# Substitutions in a minibinder against a Rhodospirillales TIGR04323 protein

The target is a sporadic carbohydrate cluster protein of the TIGR04323 family, from Rhodospirillales.

Target sequence: MSCQQVLRNKQVSNAKGYIGYNGARPMITGRAPQHIQNLVIRDYCRKRTLAFKLSASEYAMPHCYMMLDKLLDEIASHDGIVMYSMFMLPSRRQRRRDIYTRILAAGASLHAAVEDLSLSCGQDVERWEDILSVHTLTLNNHLPDALQRKHRDGPG

Starting binder sequence: SKPPTDDEILIARAVGQGPNIIKALEEGGDDEAKDYLRRFQEWTKLWNAGVLNDEQVQQFLSLIARVLSFLQRKKNR

Predicted complex (target, then binder):
């Protein structure tokens, strides 16, 4: 019987809605004013019938994720976090892995409004990491050309 | 005429480097490189023909992620 209910529904928290997450730091995706980021986040929530609560803004200091960490500490009180862009996530894989783990352990979800993506299971983690890795590895388009003109294994 | 998705943009970047990727895989020589080469060439043909649906686009991006990571390890040896 243990499997019929999985584990137990009694840990289900009441639905509390979604918190938007925006920031002032320049991003690879460009610069968008905070109010534009919130419009994009709210539009994402509306299209998916997600109950938007309010937005939190990350500090502009480099490498600062204090507001994201605070939201993660409170994640059990929310259905999830809607980031303006997935590229607002930390650059280190281990730090991103911790974020996903905390969200998923709470039964919550993570969303990227610009990219129109959601993360609610381990398969989604793989999907998000594929996007982030291909983006990084293809960002140096001029580097392959400069290197390949003499270092190709078979210059034509 | 909707804008391209992030997957489509990233695939286009990788396919634009396709000749270099194919050459690097051909020179890898092991069974893993040969398998990646076969799969990458097959999916690139379908991509260029414009026949991939959304789920297949995601599968192609995942393959590209694996191929690029594999080649990066080879290049760094």
């Amino acid at each position: 019987m243990s499997c019929q209910q999985v584990l137990r529904n009694k840990q289900v928290s009441n639905a509390k809605g979604y918190i938007g997450y925006n920031g002032a730091r320049p991003m690879i995706t460009g610069r968008a004013p905070q109010h534009i980021q919130n419009l994009v986040i709210r539009d994402y929530c509306r299209k998916r019938t997600l109950a938007f609560k309010l937005s939190a803004s990350e500090y502009a200091m480099p490498h600062c994720y204090m507001m994201l960490d605070k939201l993660l500490d409170e994640i059990a009180s929310h259905d999830g976090i809607v980031m303006y862009s997935m590229f607002m996530l930390p650059s280190r894989r281990q730090r991103r892995r911790d974020i996903y783990t905390r969200i998923l352990a709470a039964g919550a979800s993570l969303h990227a409004a610009v990219e129109d993506l959601s993360l609610s299971c381990g398969q989604d983690v793989e999907r998000w990491e594929d996007i982030l890795s291909v983006h990084t590895l293809t960002l140096n388009n001029h580097l392959p050309d400069a290197l390949q003109r003499k270092h190709r294994d078979g210059p034509g | 005429s909707k804008p391209p998705t992030d997957d489509e943009i990233l695939i286009a970047r990788a396919v634009g480097q396709g000749p270099n990727i194919i050459k690097a895989l051909e020179e890898g020589g092991d069974d893993e490189a040969k398998d990646y080469l076969r799969r990458f060439q097959e999916w690139t043909k379908l991509w260029n023909a414009g026949v991939l649906n959304d789920e297949q686009v995601q599968q192609f991006l995942s393959l590209i992620a694996r191929v690029l990571s594999f080649l990066q390890r080879k290049k760094n040896r």

Every structure and outcome here is computed, and none is measured.

## Trial 1

What is your verdict on Asn20→Met/Ala65→Pro in the starting binder: tighter, looser or the same predicted binding?

Prediction: Far looser, with no reliable pose. In the parent sequence, meaning the best design so far, Asn20 has no steady target contact, while Ala65 rests against target Asp130. Proline probably disrupts the binder's third helix, although neither substitution is tested alone.

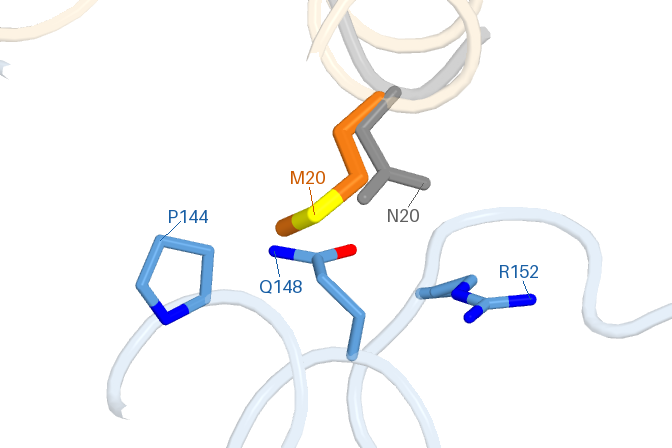
Asn20→Met near target Pro144, Gln148 and Arg152, with the old side chain gray, the new one orange and target residues blue. In every panel, a dashed line is a polar contact in that particular model; only those that persist from model to model count as bonds in the text.

## Trial 2

Would Asp7→Lys/Ile64→Tyr be expected to mature the binder's affinity?

Prediction: No, it erodes affinity severely, and no convincing complex forms. Binder Asp7 normally makes a salt bridge with target Arg127, and binder Ile64 lies against target Val134. Lysine may repel the arginine, and tyrosine may crowd the valine.

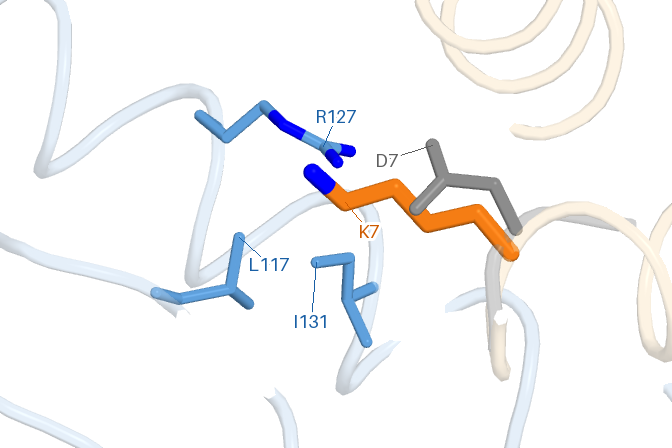
Asp7→Lys with target Leu117, Arg127 and Ile131.

## Trial 3

In your opinion, does Asp7→Glu/Ala24→Gln push predicted affinity up or down?

Prediction: Up, by a large margin. In the binder's first helix, Glu7 keeps the salt bridge to target Arg127 and also reaches Ile131, plausibly through its extra methylene group. Binder position 24 makes no steady contact before or after. The pose shifts, bringing binder Gln17 against target Thr138 and binder Leu61 against target Asp130. The credit cannot be divided, and both substitutions enter the parent sequence.

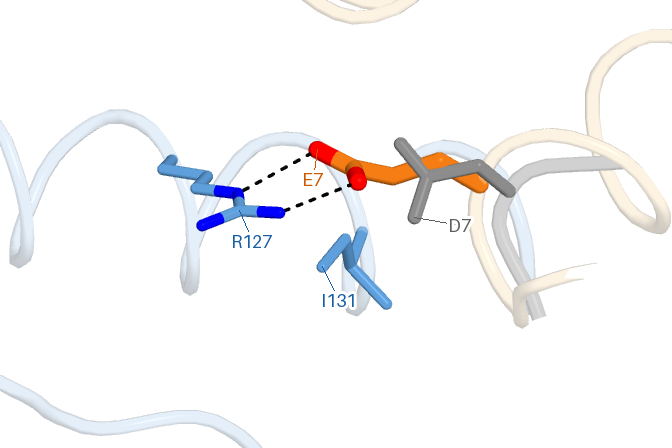
Asp7→Glu with target Arg127 and Ile131.

## Trial 4

Is modelled binding tighter, looser or the same with Gly28→Ile?

Prediction: Tighter. Neither residue steadily touches the target, so contacts do not explain the gain. Replacing a flexible glycine may stabilize the binder's first helix. Ile28 is carried forward.

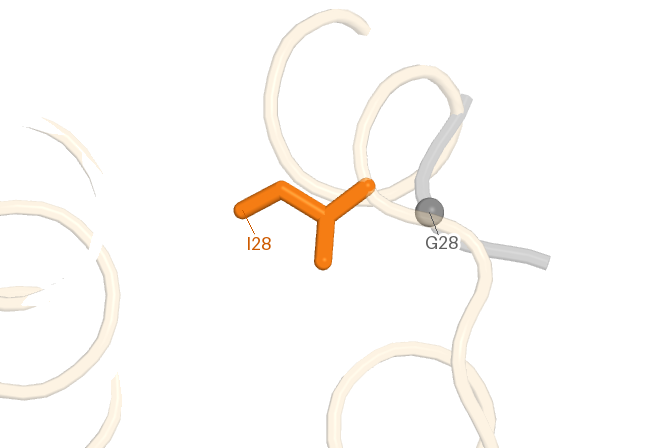
Gly28→Ile, with no target residue near enough to draw.

## Trial 5

Would Glu7→Trp count as an affinity-maturing substitution in the model?

Prediction: No, affinity falls sharply. Tryptophan touches target Leu117 and Ile131 but gives up the salt bridge to Arg127. In the shifted pose, binder Gln17 gains target Leu143 and binder Leu10 loses target Val134. Hydrophobic bulk seems a poor replacement for the charge pair, and Glu7 stays.

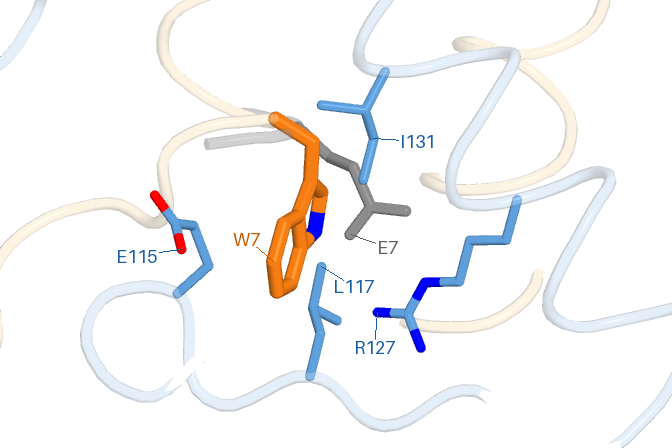
Glu7→Trp with target Glu115, Leu117, Arg127 and Ile131.

## Trial 6

Which way, if either, does Gln17→Asn/Leu61→Ser move computed affinity?

Prediction: Far down, leaving no trustworthy pose. In the parent sequence, Gln17 hydrogen-bonds to target Asn141 and the backbone of Thr138, while binder Leu61 covers target Asp130, Ile131 and Val134. Asparagine may be too short for those bonds, and serine too small and polar for that surface.

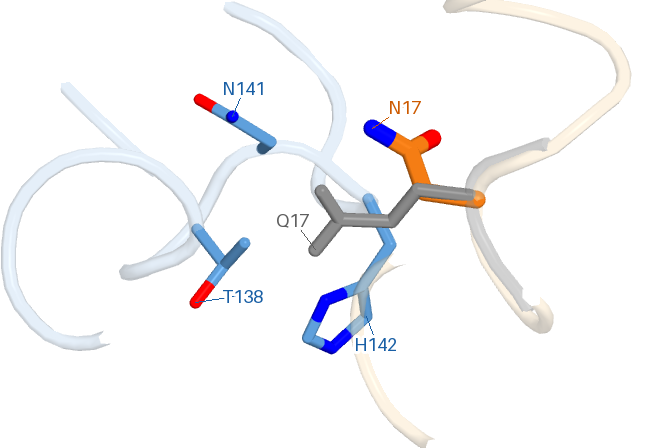
Gln17→Asn with target Thr138, Asn141 and His142.

## Trial 7

What is your verdict on Gln17→Asn alone: tighter, looser or the same predicted binding?

Prediction: Looser. Asparagine touches target Asn141, but the hydrogen bonds and the packing against Thr138 disappear. The pose moves, and binder Leu68 leaves target Val134. The amide apparently needs glutamine's reach. This loss is milder than in trial 6, suggesting that Leu61→Ser adds harm there.

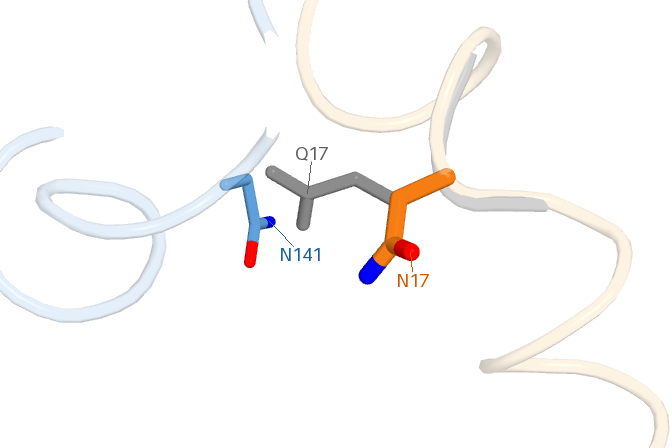
Gln17→Asn with target Asn141.

## Trial 8

Is Gln58→Ala expected to mature affinity?

Prediction: No, it erodes affinity. Gln58, in the binder's third helix, leans on target Arg127, whereas alanine makes no steady contact and the pose shifts. The longer side chain may help seat the binder around this arginine, and it stays.

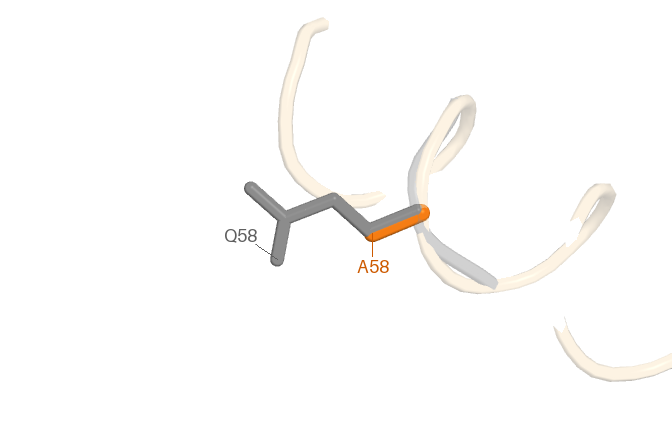
Gln58→Ala in close-up, with no target residue within drawing range.

## Trial 9

Do you think Glu7→Tyr pushes predicted affinity up or down?

Prediction: Down, steeply. Tyrosine retains contact with target Ile131 but cannot form the salt bridge to Arg127. As the pose shifts, binder Asp6 meets target Phe87, and binder Leu10 trades target Val134 for the target's Ile28 and Phe87. As with tryptophan, new packing does not appear to offset the missing charge.

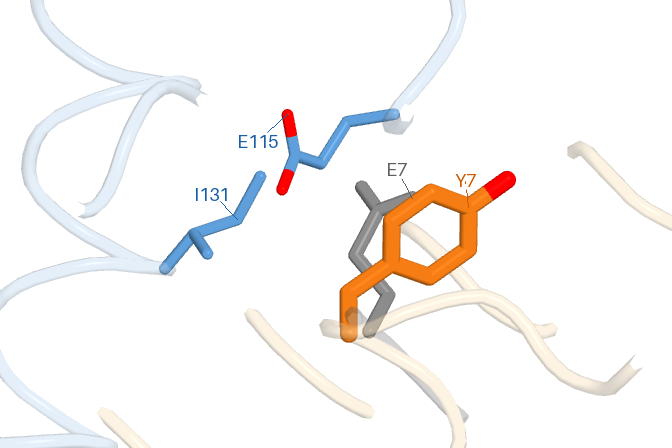
Glu7→Tyr with target Glu115 and Ile131.

## Trial 10

Does Glu7→Asp/Leu10→Ala leave modelled binding tighter, looser or the same?

Prediction: Much looser, and the binder cannot be placed reliably. In the parent sequence, Leu10 sits on target Ile131, Val134 and His135, a patch that alanine is probably too small to cover. Aspartate keeps the charge at binder position 7 but shortens its reach. The starting design docks with Asp7, which casts suspicion on the lost leucine, though both substitutions may contribute.

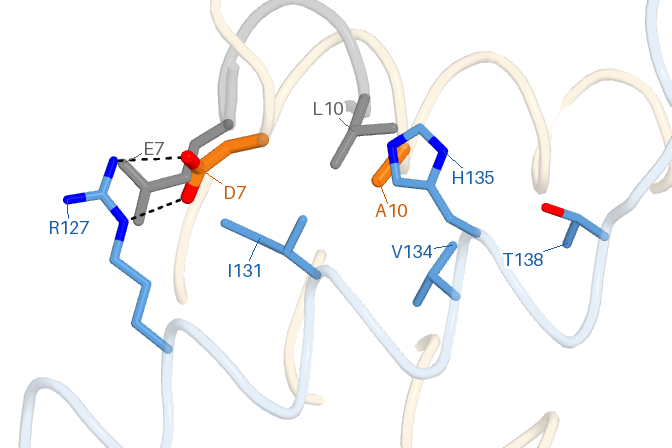
Glu7→Asp/Leu10→Ala with target Arg127, Ile131, Val134, His135 and Thr138.

## Trial 11

Would the model treat Ser62→Arg as affinity-maturing?

Prediction: No, affinity stays about flat. Serine hydrogen-bonds to target Asp130, while arginine lies against it and forms a salt bridge. The cost of ordering and desolvating a long, charged side chain may cancel any benefit. The parent sequence keeps Ser62.

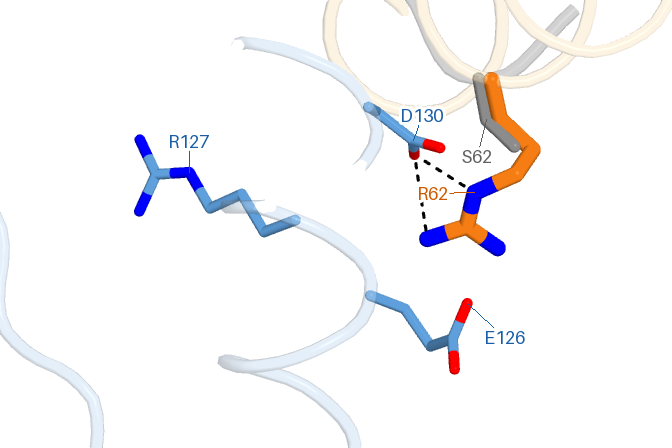
Ser62→Arg with target Glu126, Arg127 and Asp130.

## Trial 12

In your view, does Glu7→Arg send computed affinity up or down?

Prediction: Far down. Arginine touches target Leu117 and Ile131, but the salt bridge to Arg127 is gone and the like charges probably repel. The pose changes, separating binder Leu10 from target Val134 and binder Leu61 from target Asp130.

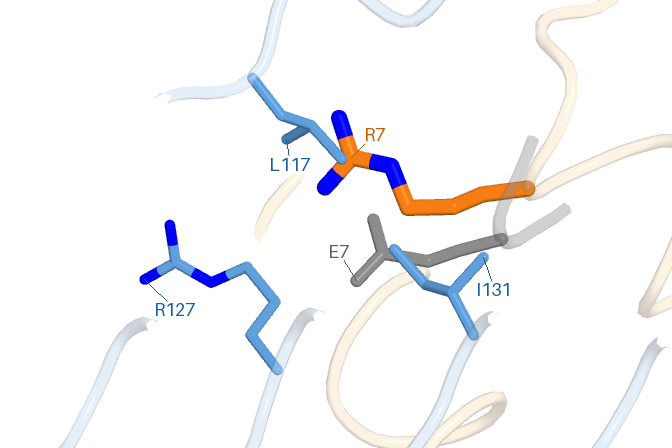
Glu7→Arg with target Leu117, Arg127 and Ile131.

## Trial 13

How do you judge Ala65→Arg/Leu68→Phe: tighter, looser or the same predicted binding?

Prediction: Far looser, without a dependable pose. In the parent sequence, Ala65 meets target Asp130, and binder Leu68 fits against target Val134 and Leu137. The larger side chains may crowd the target helix, but the blame cannot be assigned to either one.

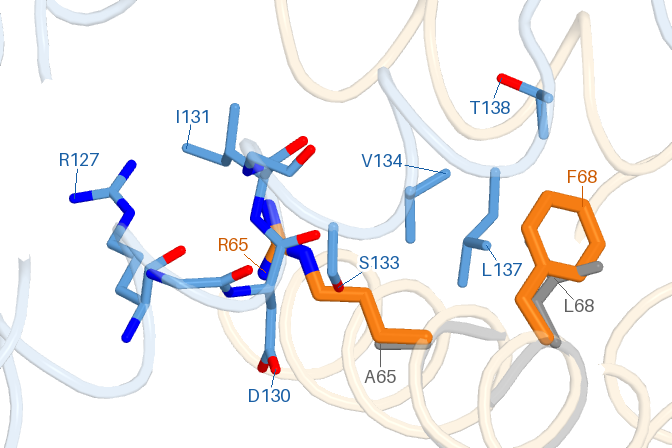
Ala65→Arg/Leu68→Phe with target residues including Asp130, Ser133, Val134 and Leu137.

## Trial 14

Would Leu10→Glu/Ser62→Lys be predicted to mature affinity?

Prediction: No, it erodes affinity heavily, and no credible pose emerges. Glutamate would put a charge where binder Leu10 covers target Ile131, Val134 and His135, while lysine replaces the serine that bonds to target Asp130. Since binder position 62 tolerates arginine, the charge on a largely nonpolar patch is the likelier cause, though it is not isolated.

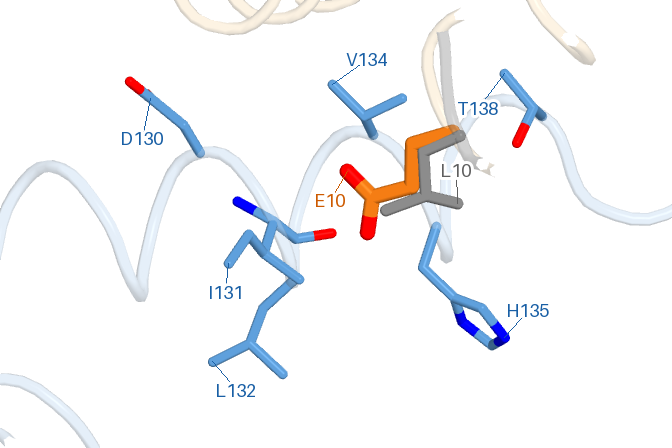
Leu10→Glu with target residues including Ile131, Val134 and His135.

## Trial 15

What is your opinion of Asp6→Ile: does modelled affinity go up or down?

Prediction: Up. Asp6, in the binder's first helix, sits against target Glu115, another negative charge. Isoleucine still touches Glu115 and adds target Phe87 and Ile131, so it probably both relieves repulsion and improves hydrophobic packing. Binder Gln17 also gains a hydrogen bond to target His142. Ile6 joins the parent sequence.

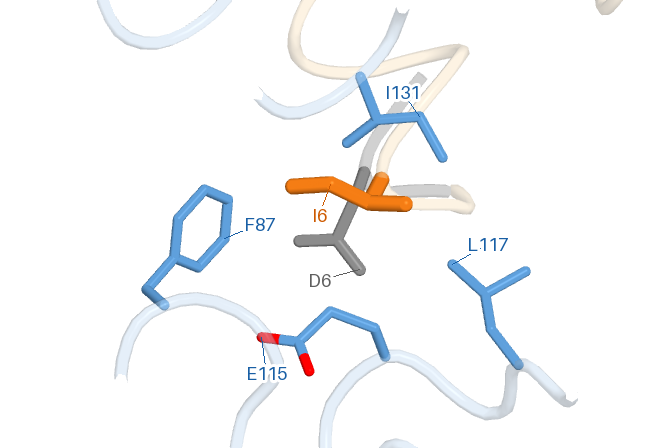
Asp6→Ile with target Phe87, Glu115, Leu117 and Ile131.

## Trial 16

Is computed binding tighter, looser or the same with Ala65→Gln?

Prediction: About the same. Alanine touches only target Asp130, while glutamine also reaches Ser133 and Val134 and hydrogen-bonds to Ser133. These contacts may merely repay the cost of restraining a flexible polar side chain. Ala65 stays.

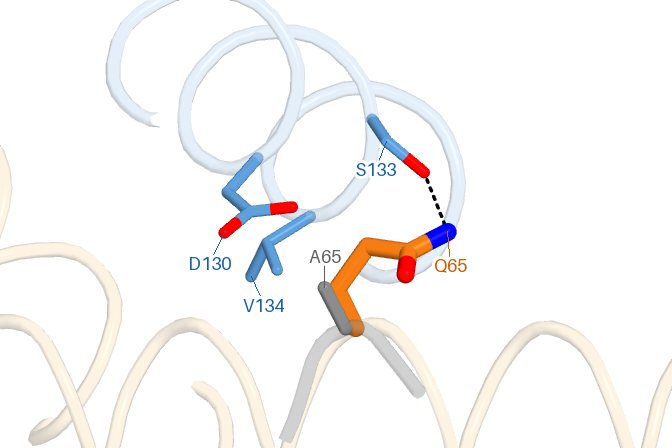
Ala65→Gln with target Asp130, Ser133 and Val134.

## The best design and what the target wants

The best design carries Asp6→Ile/Asp7→Glu/Ala24→Gln/Gly28→Ile. It ranks far above the start in the predictions, and its interface is modelled with confidence.

Final binder sequence: SKPPTIEEILIARAVGQGPNIIKQLEEIGDDEAKDYLRRFQEWTKLWNAGVLNDEQVQQFLSLIARVLSFLQRKKNR

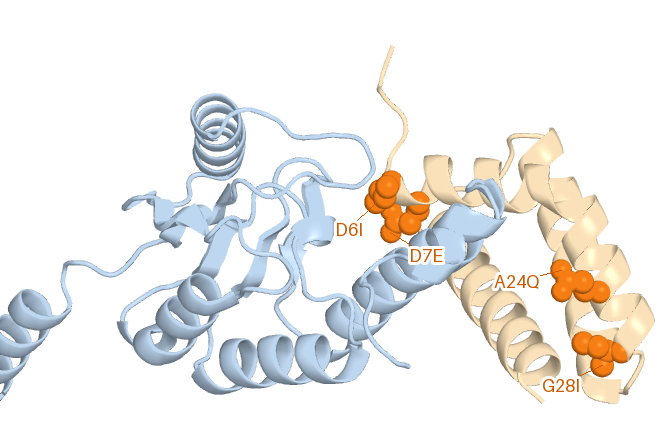
The final complex, with the target pale blue, the binder pale orange and side chains that differ from the start as orange spheres.

The predictions favor a binder whose first and third helices cover the target's helical surface from Arg127 to His142. At the center, they favor aliphatic side chains: binder Leu10, Leu61, Ile64 and Leu68 together cover target Ile131, Val134, His135 and Leu137. Binder Ile6 extends this patch to target Phe87 and avoids a negative charge beside Glu115.

Around that center, they favor polar side chains with enough reach. Binder Glu7 pairs with target Arg127, binder Gln58 rests against the same arginine, and binder Gln17 hydrogen-bonds to target Thr138, Asn141 and His142. Small residues suffice at binder positions 62 and 65, and isoleucine is preferred to glycine at binder position 28, away from the interface.

The predictions disfavor aromatic or positive residues at binder position 7 and shorter side chains at 17 and 58. Less certainly, because the evidence comes from paired substitutions, they also disfavor small or polar residues at 10 and 61, aromatic rings at 64 and 68, and proline at 65.